The target is an AB hydrolase-1 domain-containing protein.

Target sequence: MSSGPAGHVARSTVRPYSETGTHAPLRTFLPTADGIAVDSVYEPGAAVYDASAPSTRHPVFVVAHGFTGDVDRPHVRRVASALAEHGAVVTFSFRGHGRSGGHSTVGDREVLDLAAVVEWARSLGHARVVTVGFSMGGSVVLRHAALYEGTVDAVVSVSAPARWYYRGTAPMRRLHWMVTRPEGRLVGRYGFRTRIHHREWDPVPLSPVEAVPRIAPTPLLIVHGDQDGYFPLDHPRMLAGAAAGHGELWVEHGMGHAEHAADDGLLARIGDWAVARAG

Starting minibinder: MSETRKMLKQFVKGFQGEFNDDSDFFFTFEDIDKMSKEERKEVLKMYMKKIIDDPEQFDEFLKELDKMD

Folding the sequences together gives this model.
């Protein structure tokens, strides 16, 4: 007894690793559109893929680190571990960071790195992709969602500036020194494994506050600590205002800046929000 | 010389700020711009000796720093 095809196109189905639906951890270098190699890590997470519960119920979180971070930093690994309770996790090092190629443009061309990683995460069989970015990575996830409309299912921006060239706090003045001075770029390279592009922006890229209005209808969460020593609360309030009622704003009492300050309780709440909103 | 020492401590604090969890250091453009070229190099050498683990990488840093004007 033989039967004809089931009447659906099986050839268009993407099978990134195994026909059994089993996913293994993976580390690889992804090429960007402009030829940069991006060190990327896939972790299937604590959730076990079941053939009867296909990947459409398990989002993948793409974690975008802050300036001077990289995929191997302890706090990046901690964020990945916490989010792994809610789905698969992809982490990576932006250009100029860690083992990735190229030089950091401090939030400009980093959108190309994120775009390559999001595409990869999608190709691994995940129907829902959620970006979670911290500090510089927070600005990049906002800009990416605006520039690559419809490619992600939810966006979480943590500790991000609203506007470029902010120098109102001592840490931001120190960071500005590090990126604009030759001596500062040596400190970045040898002290923080961060290679910084030596030329200023030309043109100045779409800023976070300019990007936010373009993100709708993609769900957007803006998270910021009220003890953030880099960016005062006017930054997340500007971002939320630009969302014009579309996004959510969480101001976290006692929280400082970025990955270091995002505790496991907050990360669990972010995970819950993303699962509920991404689809 | 005592003001120079104060500025050196503030500068060293600036490089270990919120880039990692060992945030004991600050600086401003004014602090480092007030130093002579030789003082800036010495502050950077002192700071980077604390944070670079690999002796070969530290020697490369010193080489590159000495090229700067």
């Amino acid at each position: 007894m033989s039967s004809g095809p089931a009447g659906h196109v099986a050839r268009s189905t993407v099978r990134p690793y195994s026909e059994t639906g089993t996913h293994a951890p993976l580390r690889t270098f992804l090429p960007t559109a402009d030829g940069i190699a991006v060190d990327s890590v896939y972790e299937p997470g604590a959730a076990v893929y079941d053939a009867s519960a296909p990947s459409t119920r398990h989002p993948v979180f793409v974690v975008a680190h802050g300036f001077t971070g990289d995929v191997d930093r302890p706090h990046v690994r901690r964020v990945a571990s916490a989010l792994a309770e809610h789905g698969a996790v992809v982490t990576f090092s932006f250009r100029g960071h860690g083992r990735s190629g190229g030089h950091s443009t401090v939030g400009d061309r980093e959108v190309l790195d994120l775009a390559a990683v999001v595409e990869w995460a999608r190709s691994l069989g995940h129907a829902r992709v959620v970006t979670v970015g911290f500090s510089m990575g927070g600005s990049v996830v906002l800009r990416h969602a605006a520039l690559y409309e419809g490619t992600v299912d939810a966006v979480v921006s943590v500790s991000a500036p609203a506007r470029w060239y902010y120098r109102g706090t001592a840490p931001m003045r120190r960071l500005h020194w590090m990126v604009t001075r030759p001596e500062g770029r040596l400190v970045g390279r040898y002290g923080f494994r961060t290679r910084i592009h030596h030329r200023e922006w030309d043109p100045v890229p779409l800023s976070p506050v300019e990007a936010v209005p373009r993100i709708a209808p993609t769900p957007l969460l803006i998270v910021h600590g009220d003890q953030d020593g880099y960016f005062p609360l006017d930054h997340p309030r500007m971002l939320a205002g630009a969302a014009a009622g579309h996004g959510e704003l969480w101001v976290e009492h006692g929280m400082g800046h970025a990955e270091h300050a995002a505790d496991d309780g907050l990360l669990a709440r972010i995970g819950d929000w993303a699962v509920a909103r991404a689809g | 010389m005592s003001e120079t020492r104060k500025m050196l401590k503030q500068f060293v604090k600036g490089f270990q700020g919120e880039f990692n969890d060992d945030s004991d250091f600050f600086f401003t453009f004014e602090d480092i711009d007030k130093m002579s070229k030789e003082e800036r190099k010495e502050v950077l050498k002192m700071y980077m000796k604390k944070i670079i683990d690999d002796p070969e990488q530290f020697d490369e840093f010193l080489k590159e720093l000495d090229k700067m004007d």

All structures and effects described here are computational predictions, with no binding measurements behind them.

## Variant 1

Mutating the binder from F to E at position 27, F to T at 29, R to K at 40 and E to D at 60 leaves predicted binding about unchanged. Loop residue F27 and second-helix F29 give up their packing on target R174 and W177, but the binder shifts so that its F11 and F15 cover those residues. K40 pairs with target E183, whereas R40 sat near the like-charged target R181, and D60 stays on target Y190. Gains and losses may cancel, and the starting design remains the running best.

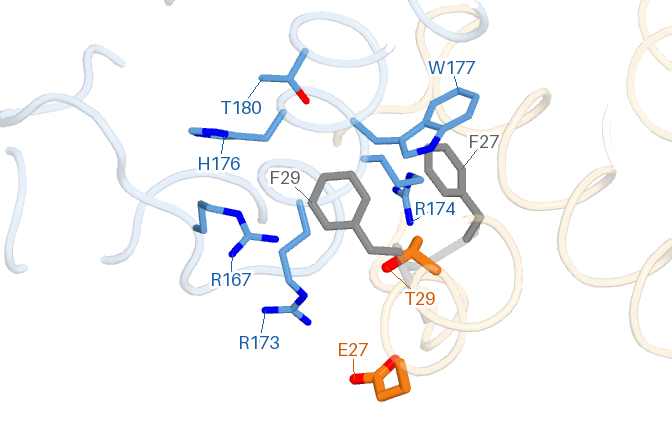
F to T at 29 and F to E at 27 near target R174 and W177, with old side chains gray, new ones orange and target residues blue. Here and below, any dashes link polar atoms that lie close in one sampled model; the discussion ignores those that don't recur across predictions.

## Variant 2

With G to Y at position 14, F to V at 19, D to E at 33 and M to H at 48, the design is expected to be a far weaker binder. It has no reliable placement on the target. In the running best, third-helix M48 lies against target V187, Y190 and G191, a largely nonpolar patch that may suit histidine poorly. The mutations also touch F19, which packs on target F192, and D33, which pairs with target R181, so the cause is uncertain.

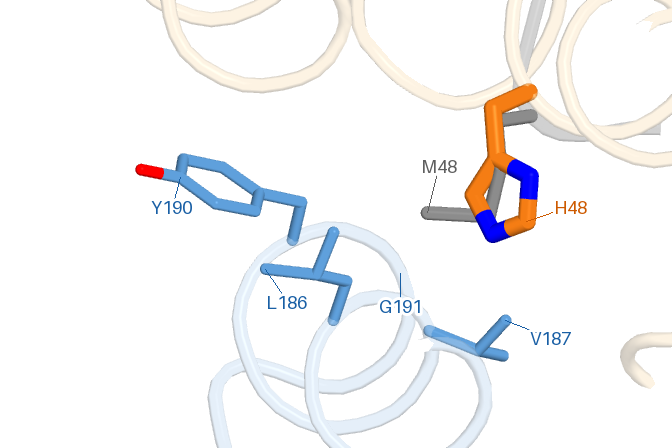
M to H at 48, with target L186, V187, Y190 and G191.

## Variant 3

F to L at position 19, M to F at 48 and M to L at 68 are together predicted to impair binding. All the replaced residues pack on the target, and although their replacements are hydrophobic too, no dependable binding mode emerges. Shape may be the problem, since a rigid ring at 48 cannot bend as methionine does.

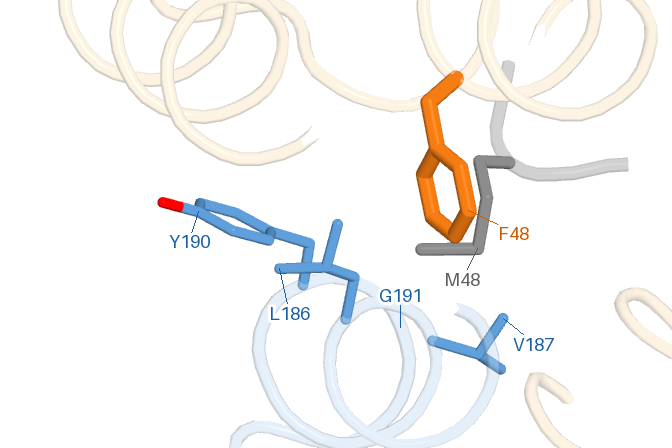
M to F at 48, with target L186, V187, Y190 and G191.

## Variant 4

The combination of F to W at position 11, G to H at 17, E to H at 18 and I to Y at 51 is computed to be unfavorable. The model cannot place this variant with confidence. Of the original residues, only I51 has a steady contact, with target G191. Tyrosine might crowd that spot, or replacing G17 might strain the binder's loop.

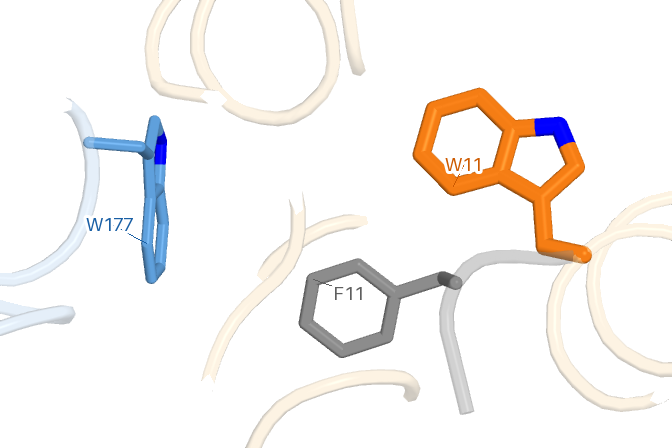
F to W at 11 near target W177, with the variant overlaid on the earlier design's pose.

## Variant 5

Changing E to H at position 18, F to N at 19, F to L at 25 and L to N at 65 is predicted to impair binding greatly. Again the docking is uncertain. F19 packs on target F192 and fourth-helix L65 on target L186, so polar asparagines plausibly cost hydrophobic contact at both sites. None of these mutations is kept.

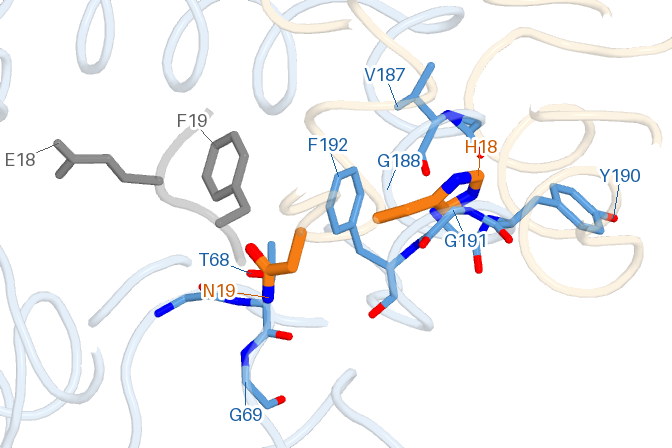
F to N at 19 and E to H at 18, overlaid on the earlier design's pose, with target residues including Y190, G191 and F192.

## Variant 6

F to M at position 11 and M to I at 68 are predicted to improve binding. Position 11 has no steady contact before or after, and I68, near the binder's C-terminus, keeps methionine's packing on target P182, E183 and L186. The gain may come from the accompanying shift: binder L44 reaches target W177, L65 reaches target E183, and E60 hydrogen-bonds to target Y190. This becomes the running best.

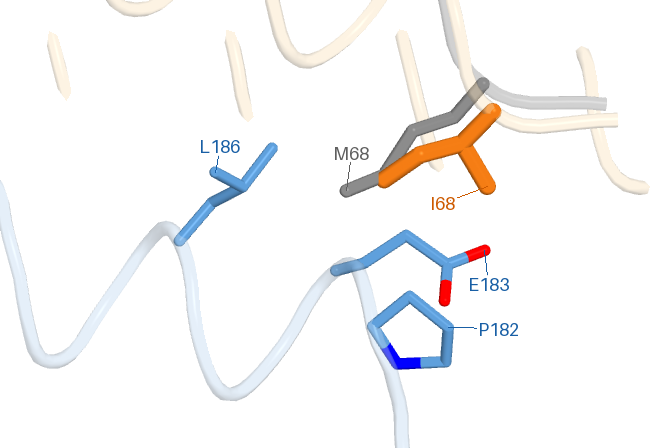
M to I at 68, with target P182, E183 and L186.

## Variant 7

A variant with G to I at position 14 and I to L at 52 is expected to be a weaker binder. I14, in the first helix, finds no steady partner, while loop residue L52 packs on target Y190 as isoleucine did. The contacts do not explain the decline.

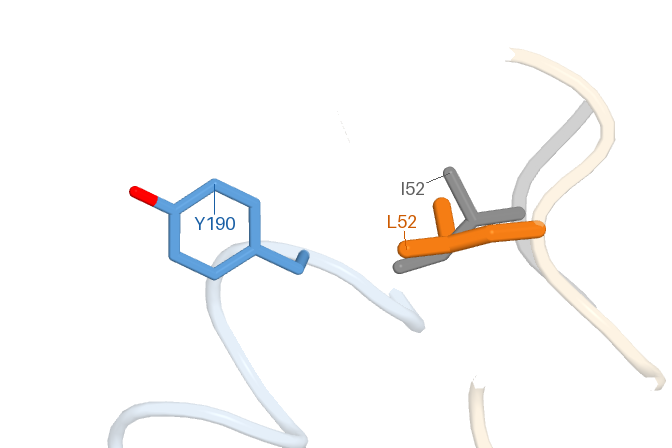
I to L at 52, with target Y190.

## Variant 8

D to N at position 24, E to H at 30 and D to P at 33 are computed to be unfavorable. Position 24 only trades a glancing contact with target Y230 for one with target R174, and H30 makes no steady contact. P33 gives up the salt bridge to target R181 and may distort the second helix. As the binder moves, F19 gains target R174, but F25, I32 and L65 lose their packing on target V187, W177 and E183, respectively.

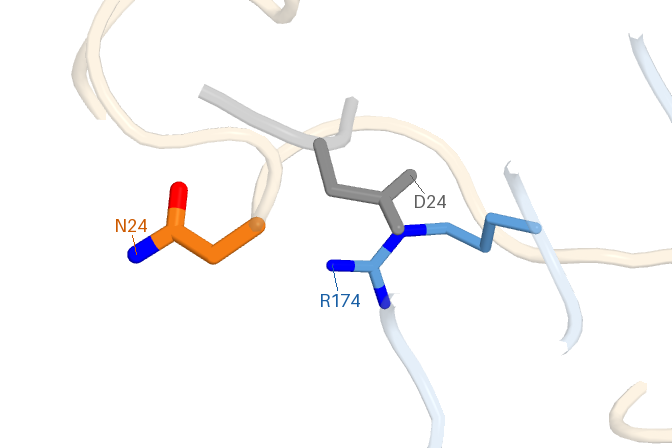
D to N at 24 near target R174, with the old binder overlaid on the new pose.

## Variant 9

Mutating D to A at position 24, F to W at 26, E to Q at 30 and M to S at 48 is predicted to impair binding severely. W26 packs more fully on target R174, while A24 and Q30 have no steady partners. Small, polar S48 only grazes target V187, where methionine covered both it and target Y190, which is a likely cost. The binder also shifts, bringing F61 onto target V187 but breaking E60's hydrogen bond to target Y190.

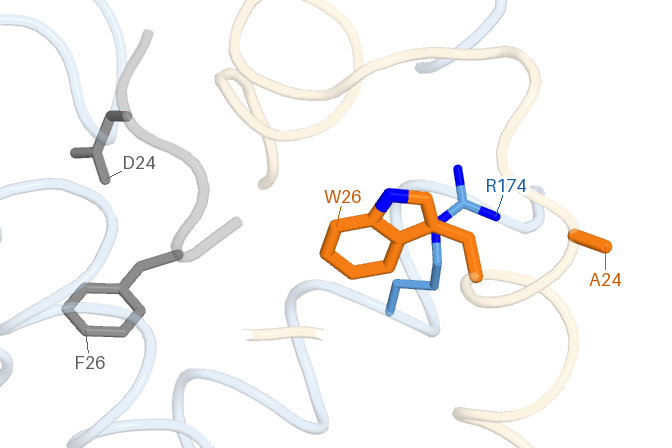
F to W at 26 and D to A at 24 near target R174, with the old binder overlaid on the new pose.

## Variant 10

With L to A at position 8, F to H at 15, N to G at 20 and E to D at 64, the design is expected to be a stronger binder. Fourth-helix D64 keeps the packing on target L186, adds a salt bridge to target R189, and both packs on and hydrogen-bonds to target Y190. The shorter side chain seems to position its carboxylate well, although the mutation is not tested alone.

G20 replaces asparagine's hydrogen bond to target H260 with a backbone one to target Y230, while A8 and H15 have no steady contacts here. In the shifted complex, binder F29 gains target W177, F25 and I51 lose packing, and E60 loses its hydrogen bond. All four mutations enter the running best.

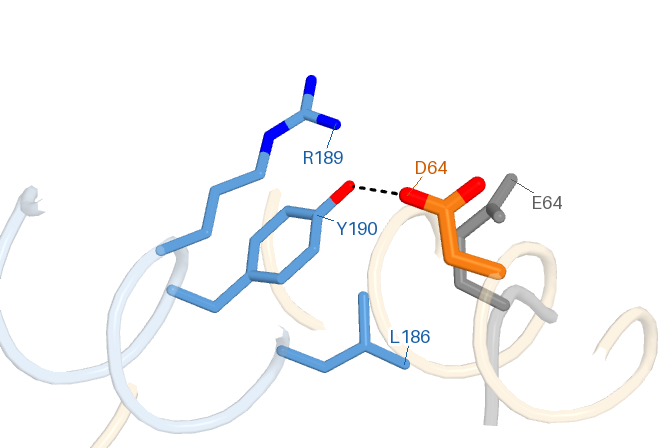
E to D at 64, with target L186, R189 and Y190.

## Variant 11

G to I at position 14, F to L at 19, Q to E at 57 and E to L at 60 are computed to be favorable. The binder shifts and I14 now packs on target R174, unlike in variant 7, so its value appears to depend on context. E57 and L60 both stay on target Y190, whose ring should suit leucine. L19 loses phenylalanine's contacts with target T68, L175, M178 and F192, which are evidently dispensable in this setting. The set is carried forward.

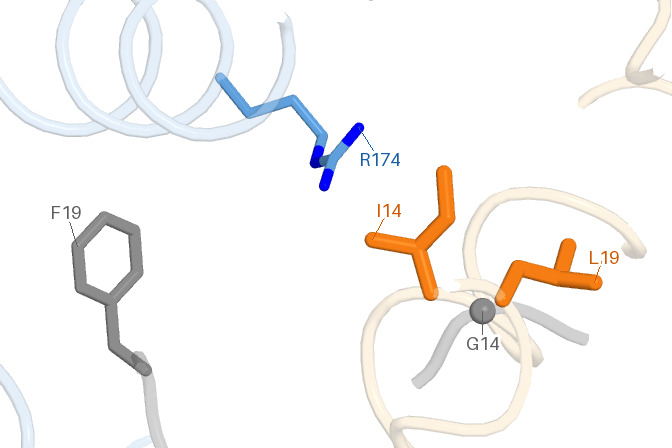
F to L at 19 and G to I at 14 near target R174, with the old binder overlaid on the new pose.

## Variant 12

D to E at position 21, F to E at 25 and M to L at 48 are predicted to improve binding. In the binder's loop, E21 packs on target Y230, where aspartate only brushed target A170. E25 turns a position with no steady contact into a salt bridge with target R174. L48 loses target Y190 but stays on target V187, suggesting that an aliphatic side chain fits where histidine, phenylalanine and serine may not. This is the new running best.

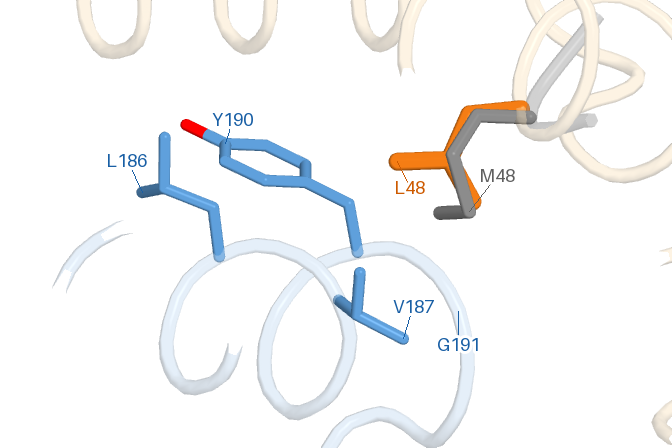
M to L at 48, with target L186, V187, Y190 and G191.

## Variant 13

R to E at position 5, Q to E at 16 and I to L at 32 are computed to be roughly neutral. The first-helix positions 5 and 16 have no steady contacts either way, and L32 packs on target W177 just as isoleucine does. The running best stays.

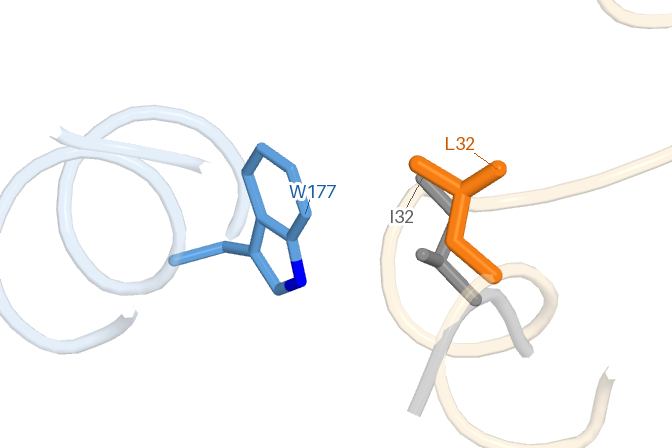
I to L at 32, with target W177.

## Variant 14

A design carrying E to L at position 21, F to D at 29, Y to L at 47 and L to W at 60 is expected to be a much weaker binder. It has no trustworthy docked position. The replaced residues all pack on the target: E21 on Y230, F29 on R174 and W177, Y47 on V187 and L60 on Y190. A charge against target W177 or excess bulk at 60 could be responsible, but the effects cannot be separated.

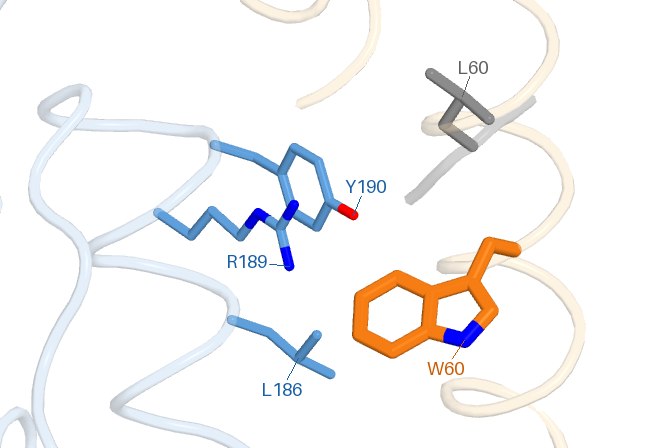
L to W at 60, with target L186, R189 and Y190.

## Variant 15

G to N at position 17 and Y to F at 47 are computed to be strongly unfavorable. F47 retains tyrosine's packing on target V187, and N17 has no steady contact. However, the binder moves, and its H15, which packs on target G191 in the running best, loses that contact. The loop may need glycine's backbone freedom, though the missing hydroxyl at 47 could also matter.

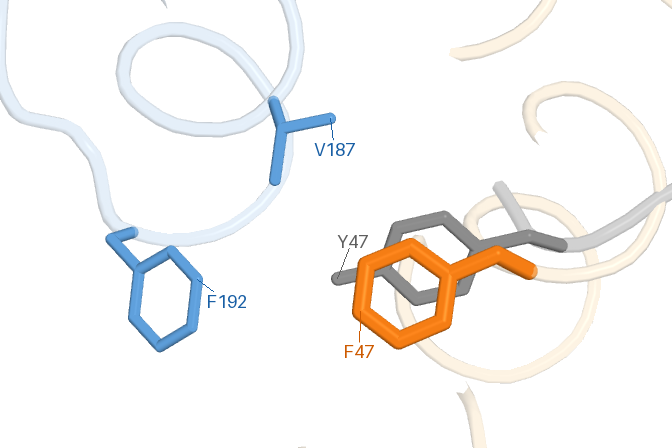
Y to F at 47, with target V187 and F192.

## Variant 16

Pairing G to N at position 17 with L to E at 60 is predicted to impair binding sharply. E60 trades packing on target Y190 for a salt bridge to target R189. The binder shifts, bringing its E3 to target W177 and R181 but also near the like-charged target E183. Binder I14 leaves target R174, and H15 loses its packing and hydrogen bond with target G191. Every variant that replaces G17 fares worse, which implicates that position without isolating it.

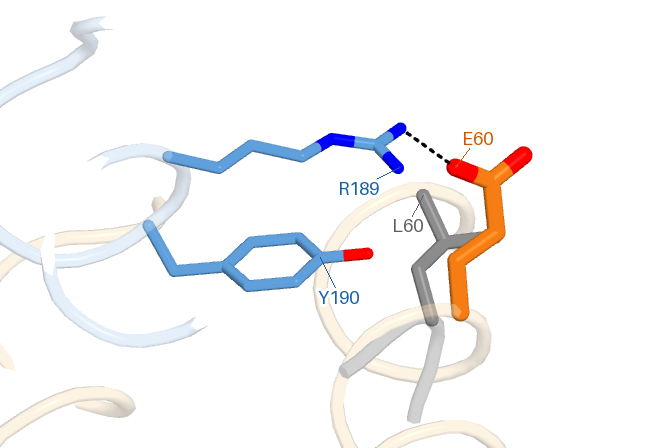
L to E at 60, with target R189 and Y190.

## The best design and what the predictions favor

The best design overall is variant 12, which also carries the mutations of variants 6, 10 and 11. It has a confidently modelled interface and is expected to be a far stronger binder than the start.

Final sequence: MSETRKMAKQMVKIHQGELGEDSDEFFTFEDIDKMSKEERKEVLKMYLKKIIDDPEEFDLFLKDLDKID

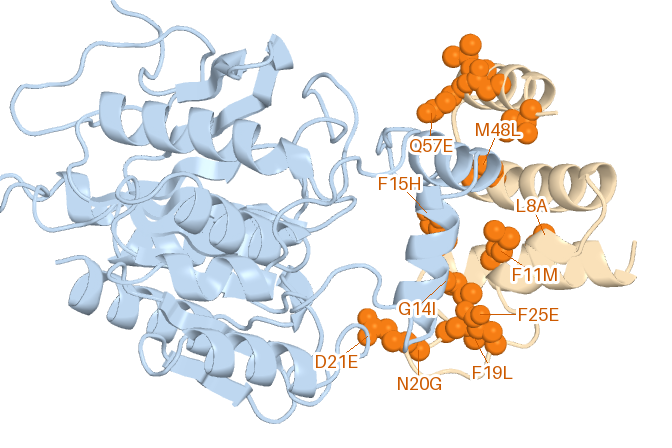
The final complex, with the target pale blue, the binder pale orange and side chains that differ from the start as orange spheres.

The predictions favor nonpolar cover along the target's helical surface. Binder Y47 and L48 sit on target V187, while I52, L60 and F61 gather on target Y190. F61, L65 and I68 cover target L186. Target W177 takes F29 and either isoleucine or leucine at 32. On the first helix, I14 packs on target R174, and H15 packs on target F192 and hydrogen-bonds to the backbone of target G191.

The target's arginines favor acidic partners: binder E25 for R174, E30 for R167, D33 for R181 and D64 for R189. Conversely, binder R40 pairs with target E183.

Since mutations always come in groups, the cautions are tentative. The predictions favor keeping G17 and D33, and avoiding polar or aromatic residues at 48, aspartate at 29, asparagine at 65 and tryptophan at 60. They also disfavor gaining a salt bridge at the expense of established packing.